Target, the tRNA threonylcarbamoyladenosine biosynthesis protein TsaE from Acidobacteriota: MAGWAGPVELANAEATEALGAALAARLVPTTLLLLEGPLGAGKTTLVRGVVGGLGGDPKEVCSPTFTLQAVYPVPAGRIRRLHHLDLYRLRGLPRAPWEELGIVESLEDPAGVTAIEWPEEWPWLAEAGQWVLRVQLSLFGEGRRASVVWLTAPPHEPGTGGSAELSA

Starting minibinder: SALTAQERKALRKIKIAVLSMELGPRKARKFRRIMRALQEGDEEAIFDIEEFMREAIEAVPPEDAARLRELLAELQEARRQ

The predicted pose of the binder on its target:
């Protein structure tokens, strides 16, 4: 099992951002990144790291809690856009407005990666992408802990299966 | 390619709608099998999607049935073009 082994301890926000940058090297177009964890666990910080690792501007990344969606351009490469959705405000609704969120357009983008914060209420999201990477962030002591698992892994990707074996 | 951009968009909308309705394990398993066949290039699976949609329309609440009818019509229109 190559790649990720065991949970990753994250001492601070810089470590969380570094994990995001390391994950960016493993992403391929049409990957759906599911970011689970409580408030303050570092989900948006992780997205900031991913955008930076793809060569984009991390300072453009903010939680799209009120707008529900944001899109960040990233430089030339196989991945040209990161779609950032935040489902926090949809929690507890009897019927979420999936089409109005632009989730279809995000997942259809052949040069895009989609990152979703707060996916836990909708287990079916694990089947919504062609490739699905789940990151579970939790509070651990004064820092955080991350578990990184491909639910549906791209073929021949280095580091498929298990927890991350990343420097963070 | 075997599927046009319009057909792929219609099928993605169907996928999201059907998954989000959480139709139960038997129907979900059947749907997943058909969608995987489409992803793997089995062109005949598009007829299986249409049949699945007609069956699902008969089995869901009225507002879900109305949405599935809209999506089926959109797929059929995309296929005619």
């Amino acid at each position: 099992m190559a790649g990720w082994a065991g949970p990753v301890e994250l001492a601070n926000a810089e470590a969380t951002e570094a994990l995001g940058a390391a994950l960016a090297a493993r992403l391929v177009p049409t990957t759906l990144l599911l970011l689970e964890g409580p408030l303050g666990a570092g989900k948006t910080t992780l997205v900031r790291g991913v955008v930076g690792g793809l060569g984009g501007d991390p300072k453009e990344v903010c939680s799209p809690t009120f707008t529900l969606q944001a899109v960040y351009p990233v430089p030339a490469g196989r991945i040209r856009r990161l779609h950032h959705l935040d489902l926090y405000r949809l929690r507890g609704l009897p019927r979420a407005p999936w089409e109005e969120l632009g989730i279809v357009e995000s997942l259809e983008d052949p040069a895009g990666v989609t990152a979703i914060e707060w996916p836990e209420e909708w287990p079916w999201l694990a089947e919504a992408g062609q490739w699905v990477l789940r990151v579970q962030l939790s509070l651990f002591g004064e820092g955080r802990r991350a578990s990184v698992v491909w639910l549906t892994a791209p073929p021949h990707e280095p580091g498929t299966g298990g927890s991350a074996e990343l420097s963070a | 390619s075997a599927l046009t951009a319009q057909e792929r968009k219609a099928l993605r909308k169907i996928k999201i709608a059907v998954l989000s309705m959480e139709l139960g394990p038997r129907k979900a398993r059947k749907f997943r099998r058909i969608m995987r066949a489409l992803q793997e290039g089995d062109e005949e699976a598009i007829f299986d999607i249409e049949e699945f949609m007609r069956e699902a329309i008969e089995a869901v609440p009225p507002e879900d049935a109305a949405r599935l009818r809209e999506l089926l019509a959109e797929l059929q229109e995309a296929r005619r073009q």

The site is a hydrophobic patch with charged edges. From the binder's first helix, Ile16 rests against target Trp98, Val104 and Trp124, and Leu19 against target Trp124 and Glu127. Binder Arg32 forms a salt bridge with Glu127, while the fourth helix pairs with target Arg95 and Glu99. Throughout, residues numbered 95 and above are the target's, and the rest are the binder's. Both the structures and the binding changes come from a prediction model, not from measurement.

The first mutant, L71S, replaces a fourth-helix leucine that grazes target Glu99. Probably, it leaves the binder holding the target about as tightly as the starting design, by the model's prediction. Ser71 makes no lasting contact, suggesting that the leucine adds little to the interface. The starting design remains the current lead.

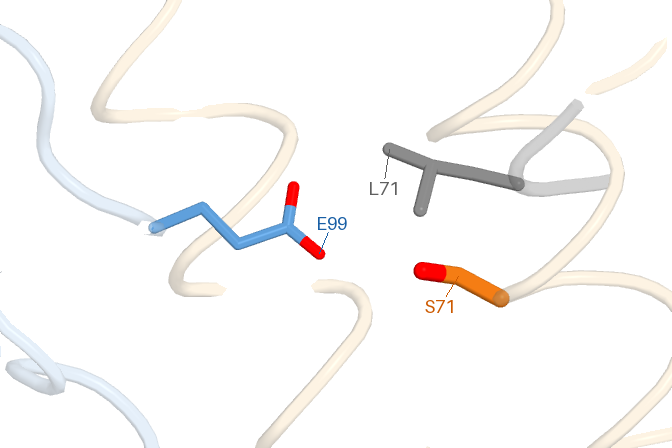
L71S beside target Glu99, with the old side chain in gray, the new one in orange and the target in blue. The close-ups each come from a single predicted structure, whose polar contacts are dashed; the discussion ignores those that don't recur across predictions.

R12E/I16L changes Arg12, which hydrogen-bonds to the backbone of target Leu107 and Ala128, and Ile16 on the hydrophobic patch. Following these substitutions, the binder is predicted to bind far less tightly. The model cannot place it reliably. Glutamate cannot donate arginine's hydrogen bonds and may be repelled by nearby acids, but either substitution could be responsible.

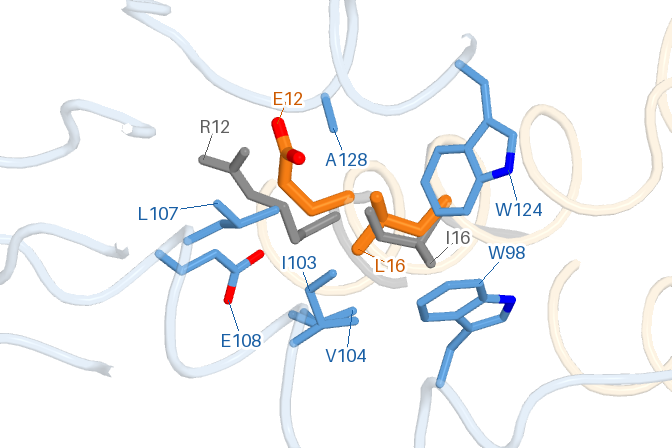
R12E/I16L with target Trp98, Val104, Leu107, Glu108, Trp124 and Ala128.

Q39F replaces a second-helix glutamine that only brushes target Gln130. In this mutant, predicted recognition of the target is better. Phe39 itself just skims Glu108, while binder Arg8 gains a salt bridge to that glutamate and Lys15 loses its packing against Ala128. The benefit may be indirect, since the ring's own contact hardly explains it. Q39F becomes the current lead.

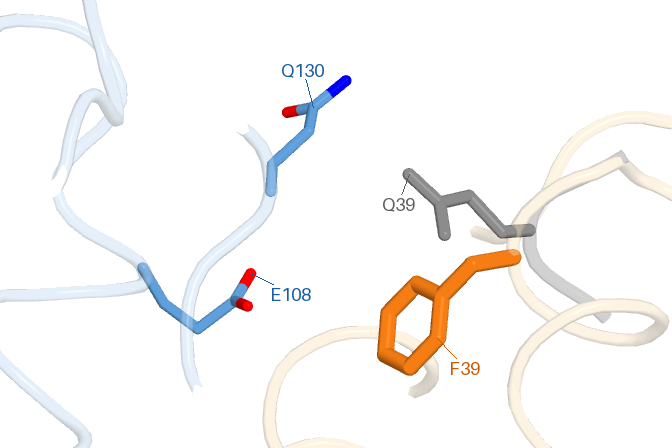
Q39F with target Glu108 and Gln130.

L19N puts a polar amide where Leu19 lies against target Trp124 and Glu127. The mutant is predicted to be far less able to bind than the current lead. No dependable bound arrangement emerges. Asparagine is shorter and costly to strip of water, so it likely makes a poor cover for the tryptophan.

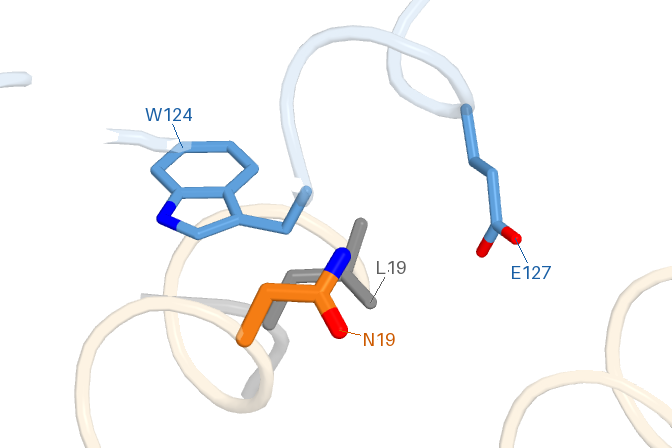
L19N with target Trp124 and Glu127.

E22A trims a loop glutamate that leans on target Trp124. Against the target, it makes for a worse predicted binder. Ala22 keeps no steady contact, which suggests that the glutamate's longer side chain supplies useful packing against the ring.

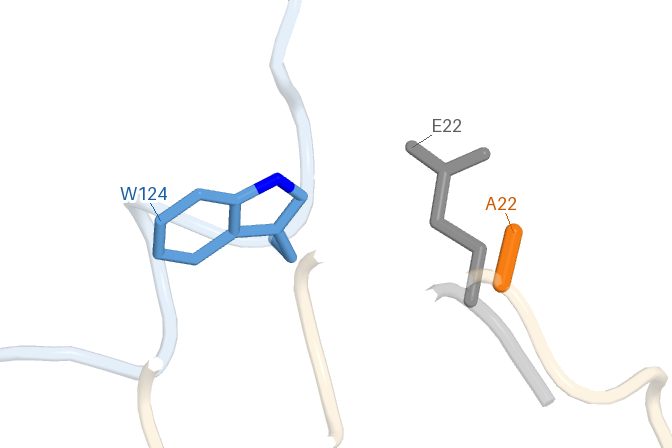
E22A with target Trp124.

R8W/L19R alters Arg8, salt-bridged to target Glu108, and Leu19, on Trp124 and Glu127. The pair is expected to leave the binder holding on far less tightly. The modelled complex is too uncertain to assign contacts. Losing a salt bridge and putting a charge on the hydrophobic patch are both plausible costs, and this mutant cannot separate them.

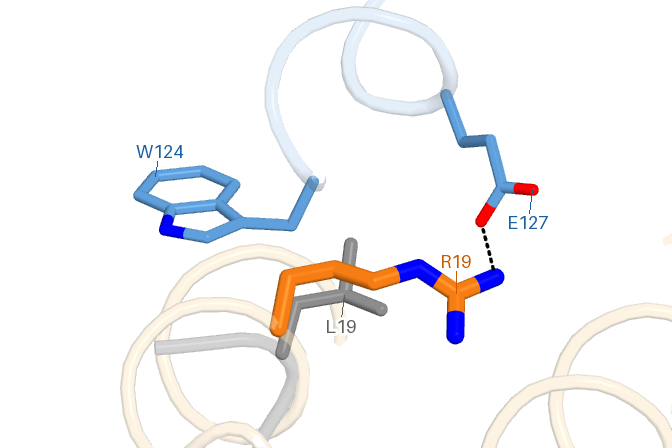
The L19R substitution with target Trp124 and Glu127.

R8N/R32K replaces two arginines, paired with target Glu108 and Glu127 respectively. With both changes, the binder is predicted to bind less tightly. Lys32 preserves the bridge to Glu127, but Asn8 falls out of contact, and binder Arg12 stops packing against Val104, Leu107 and Glu108. The contacts point toward position 8, though neither substitution is tested alone.

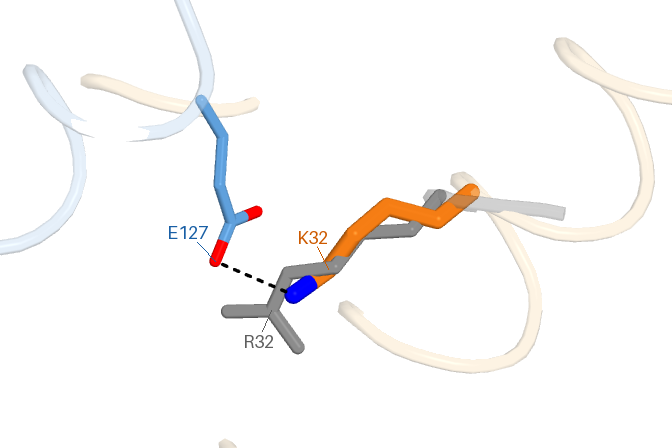
The R32K substitution with target Glu127.

K15R changes a first-helix lysine that hydrogen-bonds to the backbone of target Glu127. In this mutant, modelled recognition is poorer. Arg15 adds a backbone hydrogen bond and packing at Ala128, but Arg8 loses its salt bridge and Arg12 comes away from Val104 and Leu107. The larger head group seems to win its contacts at its neighbours' expense.

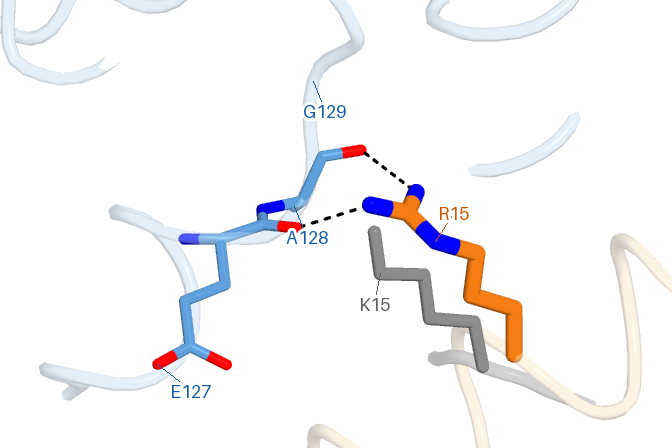
K15R with target Glu127, Ala128 and Gly129.

L19M swaps the leucine on target Trp124 and Glu127 for an unbranched hydrophobic side chain. The mutant is expected to be less able to bind. Met19 touches the same residues, so the contacts alone do not explain the drop. Methionine's extra flexibility may make it costlier to hold in place.

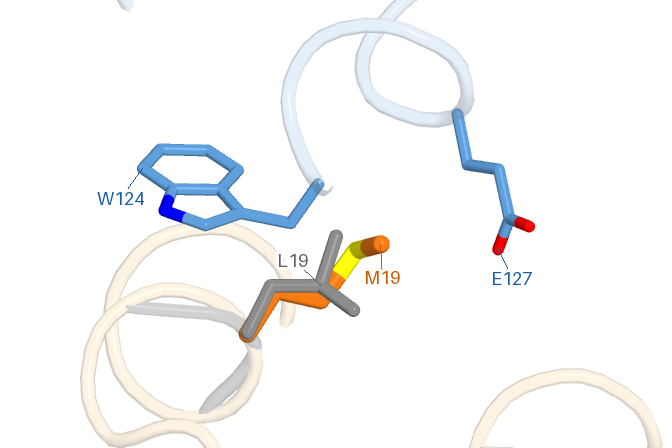
L19M with target Trp124 and Glu127.

K15R/I16L changes both the lysine bonded to the backbone of target Glu127 and the isoleucine on the hydrophobic patch. Against the target, this makes for a far worse binder in the prediction. Arg15 bridges to Glu108 and Leu16 additionally reaches Ile103, but Arg8 loses its bridge and Arg12 loses contacts with Leu107 and Ala128. The drop exceeds that of K15R alone, so leucine's different branching probably adds a penalty in this setting.

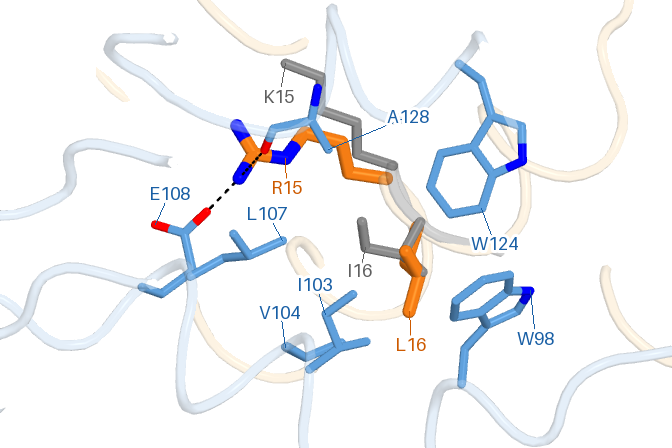
K15R/I16L with target Trp98, Ile103, Val104, Glu108, Trp124 and Ala128.

R12Y replaces an arginine that now lies along target Val104, Leu107 and Glu108, pairs with that glutamate and bonds to the Ala128 backbone. The substitution is predicted to leave the binder gripping more tightly. Tyr12 rests on Leu107 and Glu108, Arg8 trades its salt bridge for a bond to the Glu108 backbone, and Lys15 engages Ala128. Packing apparently matters more than positive charge here. R12Y joins Q39F in the current lead.

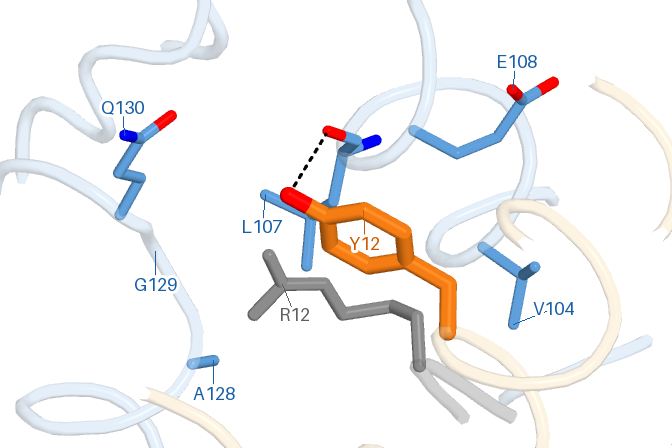
R12Y with target Val104, Leu107, Glu108 and Ala128.

M35K places a charge on the second helix, where Met35 has no persistent target contact. Following this substitution, the binder is expected to bind about as tightly as the current lead. Lys35 forms a salt bridge and a backbone hydrogen bond with target Glu127, and Phe39 reaches Trp131. Arg32 loses its packing against Glu127, however, which may cancel the gain. The current lead stands.

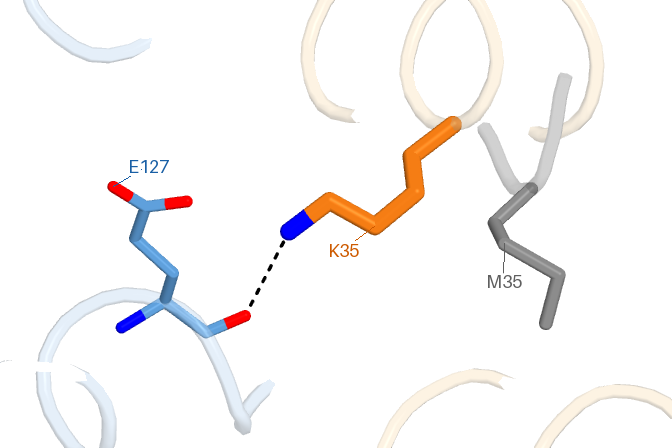
M35K with target Glu127.

M35K/I49L combines that substitution with one in the third helix, and neither original residue steadily touches the target. In this mutant, computed recognition is better. Lys35 again engages Glu127, Phe39 settles against Gln130 and Trp131, and Lys9 meets Glu105, although Ile16 leaves Trp98. Leu49 makes no steady target contact, yet it is the only difference from M35K alone, so it may act by adjusting how the binder's helices sit together. Both substitutions enter the current lead.

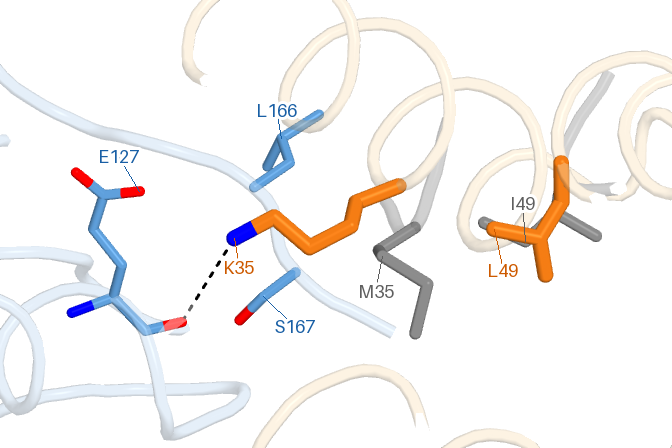
M35K/I49L with target Glu127, Leu166 and Ser167.

Y12M removes a ring that rests on target Leu107 and Glu108 and now hydrogen-bonds to the Ala168 backbone. The mutant is predicted to be about as able to bind. Met12 lacks that bond but covers Val104 as well as Leu107 and Glu108, and Ile16 regains Trp98. A long nonpolar side chain seems to serve as well as an aromatic one. The current lead keeps Tyr12.

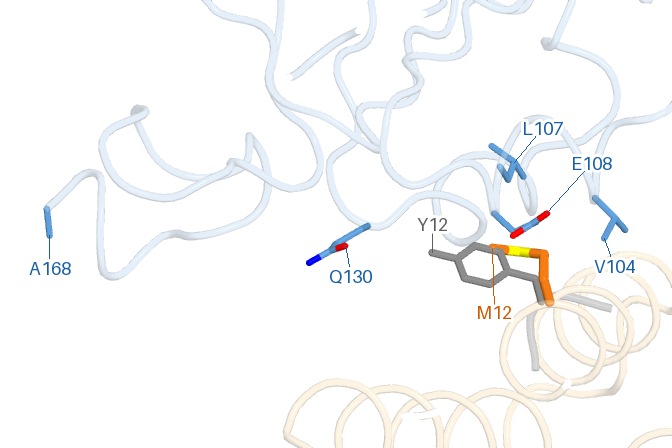
Y12M with target Val104, Leu107, Glu108, Gln130 and Ala168.

L19V/R32T shortens Leu19, now against target Trp124, Glu127 and Ala128, and Arg32, salt-bridged to Glu127. This makes for a far worse predicted binder. Val19 retains only Trp124, Thr32 loses touch with the target, and the binder shifts, costing Arg8, Ile16 and Lys35 contacts of their own. Lost reach around Glu127 is a likely cause, though each substitution's share is unknown.

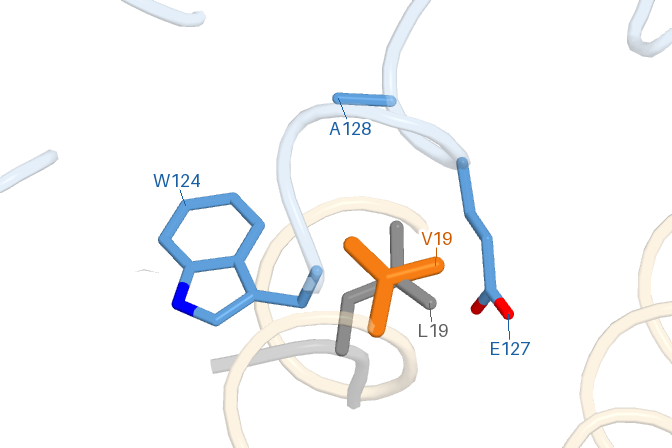
The L19V substitution with target Trp124, Glu127 and Ala128.

L19M returns on the current lead, where Leu19 touches target Trp124, Glu127 and Ala128. The model expects it to leave the binder attached less tightly. Met19 keeps the same partners, while Ser20 gains Trp98 and Lys9 loses its packing with Glu105. The same result in two backgrounds suggests that leucine's shape matters as well as its hydrophobicity.

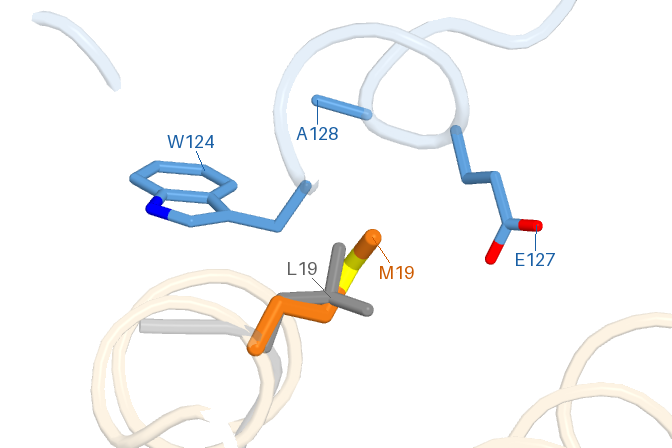
L19M with target Trp124, Glu127 and Ala128.

L19A cuts the same leucine, on target Trp124, Glu127 and Ala128, back to a methyl group. Following this substitution, the binder is predicted to bind far less tightly. It no longer finds a well-defined position on the target, presumably because alanine is too small to fill the space beside Trp124.

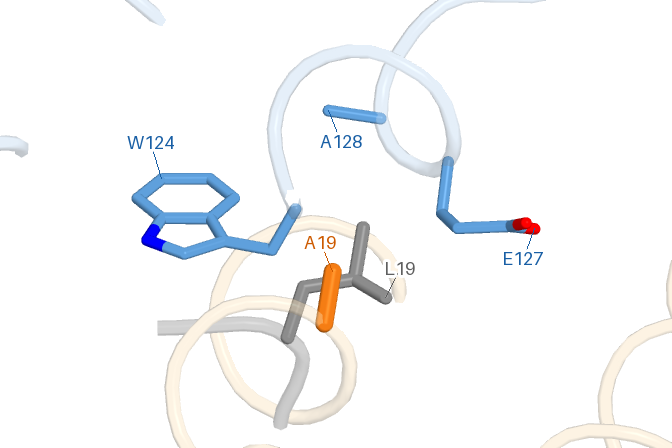
L19A with target Trp124, Glu127 and Ala128.

I16V takes one carbon from the isoleucine contacting target Val104 and Trp124. In this mutant, predicted recognition is essentially intact. Val16 keeps Val104 and exchanges Trp124 for Ile103. Valine shares isoleucine's branching next to the backbone, which may be why it is tolerated while the mutants carrying Leu16 fare badly. The current lead retains Ile16.

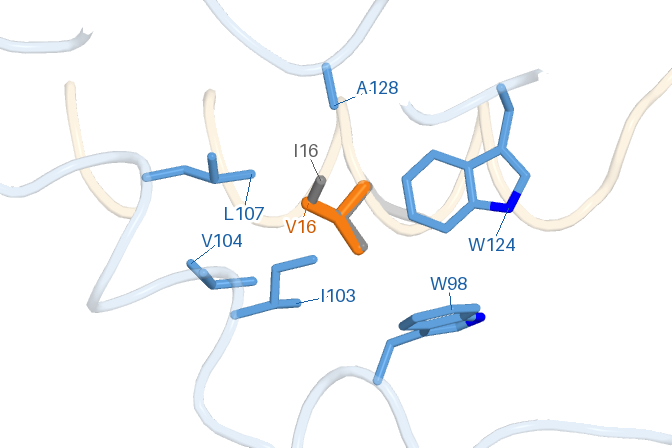
I16V with target Trp98, Ile103, Val104 and Trp124.

The best design overall is R12Y/M35K/Q39F/I49L, which has a confidently modelled interface and is predicted to bind far better than the start: SALTAQERKALYKIKIAVLSMELGPRKARKFRRIKRALFEGDEEAIFDLEEFMREAIEAVPPEDAARLRELLAELQEARRQ

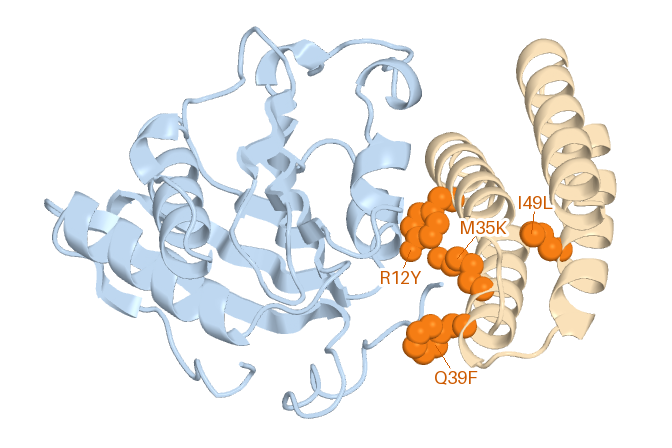
The whole final complex, with the target pale blue, the binder pale orange and the side chains of R12Y/M35K/Q39F/I49L as orange spheres.

The predictions favor a binder whose first helix fits closely over target Val104, Leu107 and Trp124. Position 19 does best with leucine, as methionine costs some predicted binding and asparagine or alanine much more. Position 16 suits isoleucine or valine, position 12 suits a large uncharged side chain such as tyrosine or methionine, and Glu22 is worth keeping against Trp124. Phenylalanine is favored at position 39, where it ends up against target Gln130, Trp131 and the C-terminal tail.

Around this core, the favored design meets the target's acids and backbone with basic side chains: Arg8 at Glu108, Lys9 at Glu105, Lys15 at Ala128, and Arg32 and Lys35 at Glu127, with Lys35 bringing a gain only alongside Leu49. The fourth helix's salt bridges to Arg95 and Glu99 persist but are untested. The predictions argue against shrinking Leu19 or making it polar, against shortening Glu22, and against arginine at position 15, especially with leucine at 16, where new contacts appear to displace more useful ones.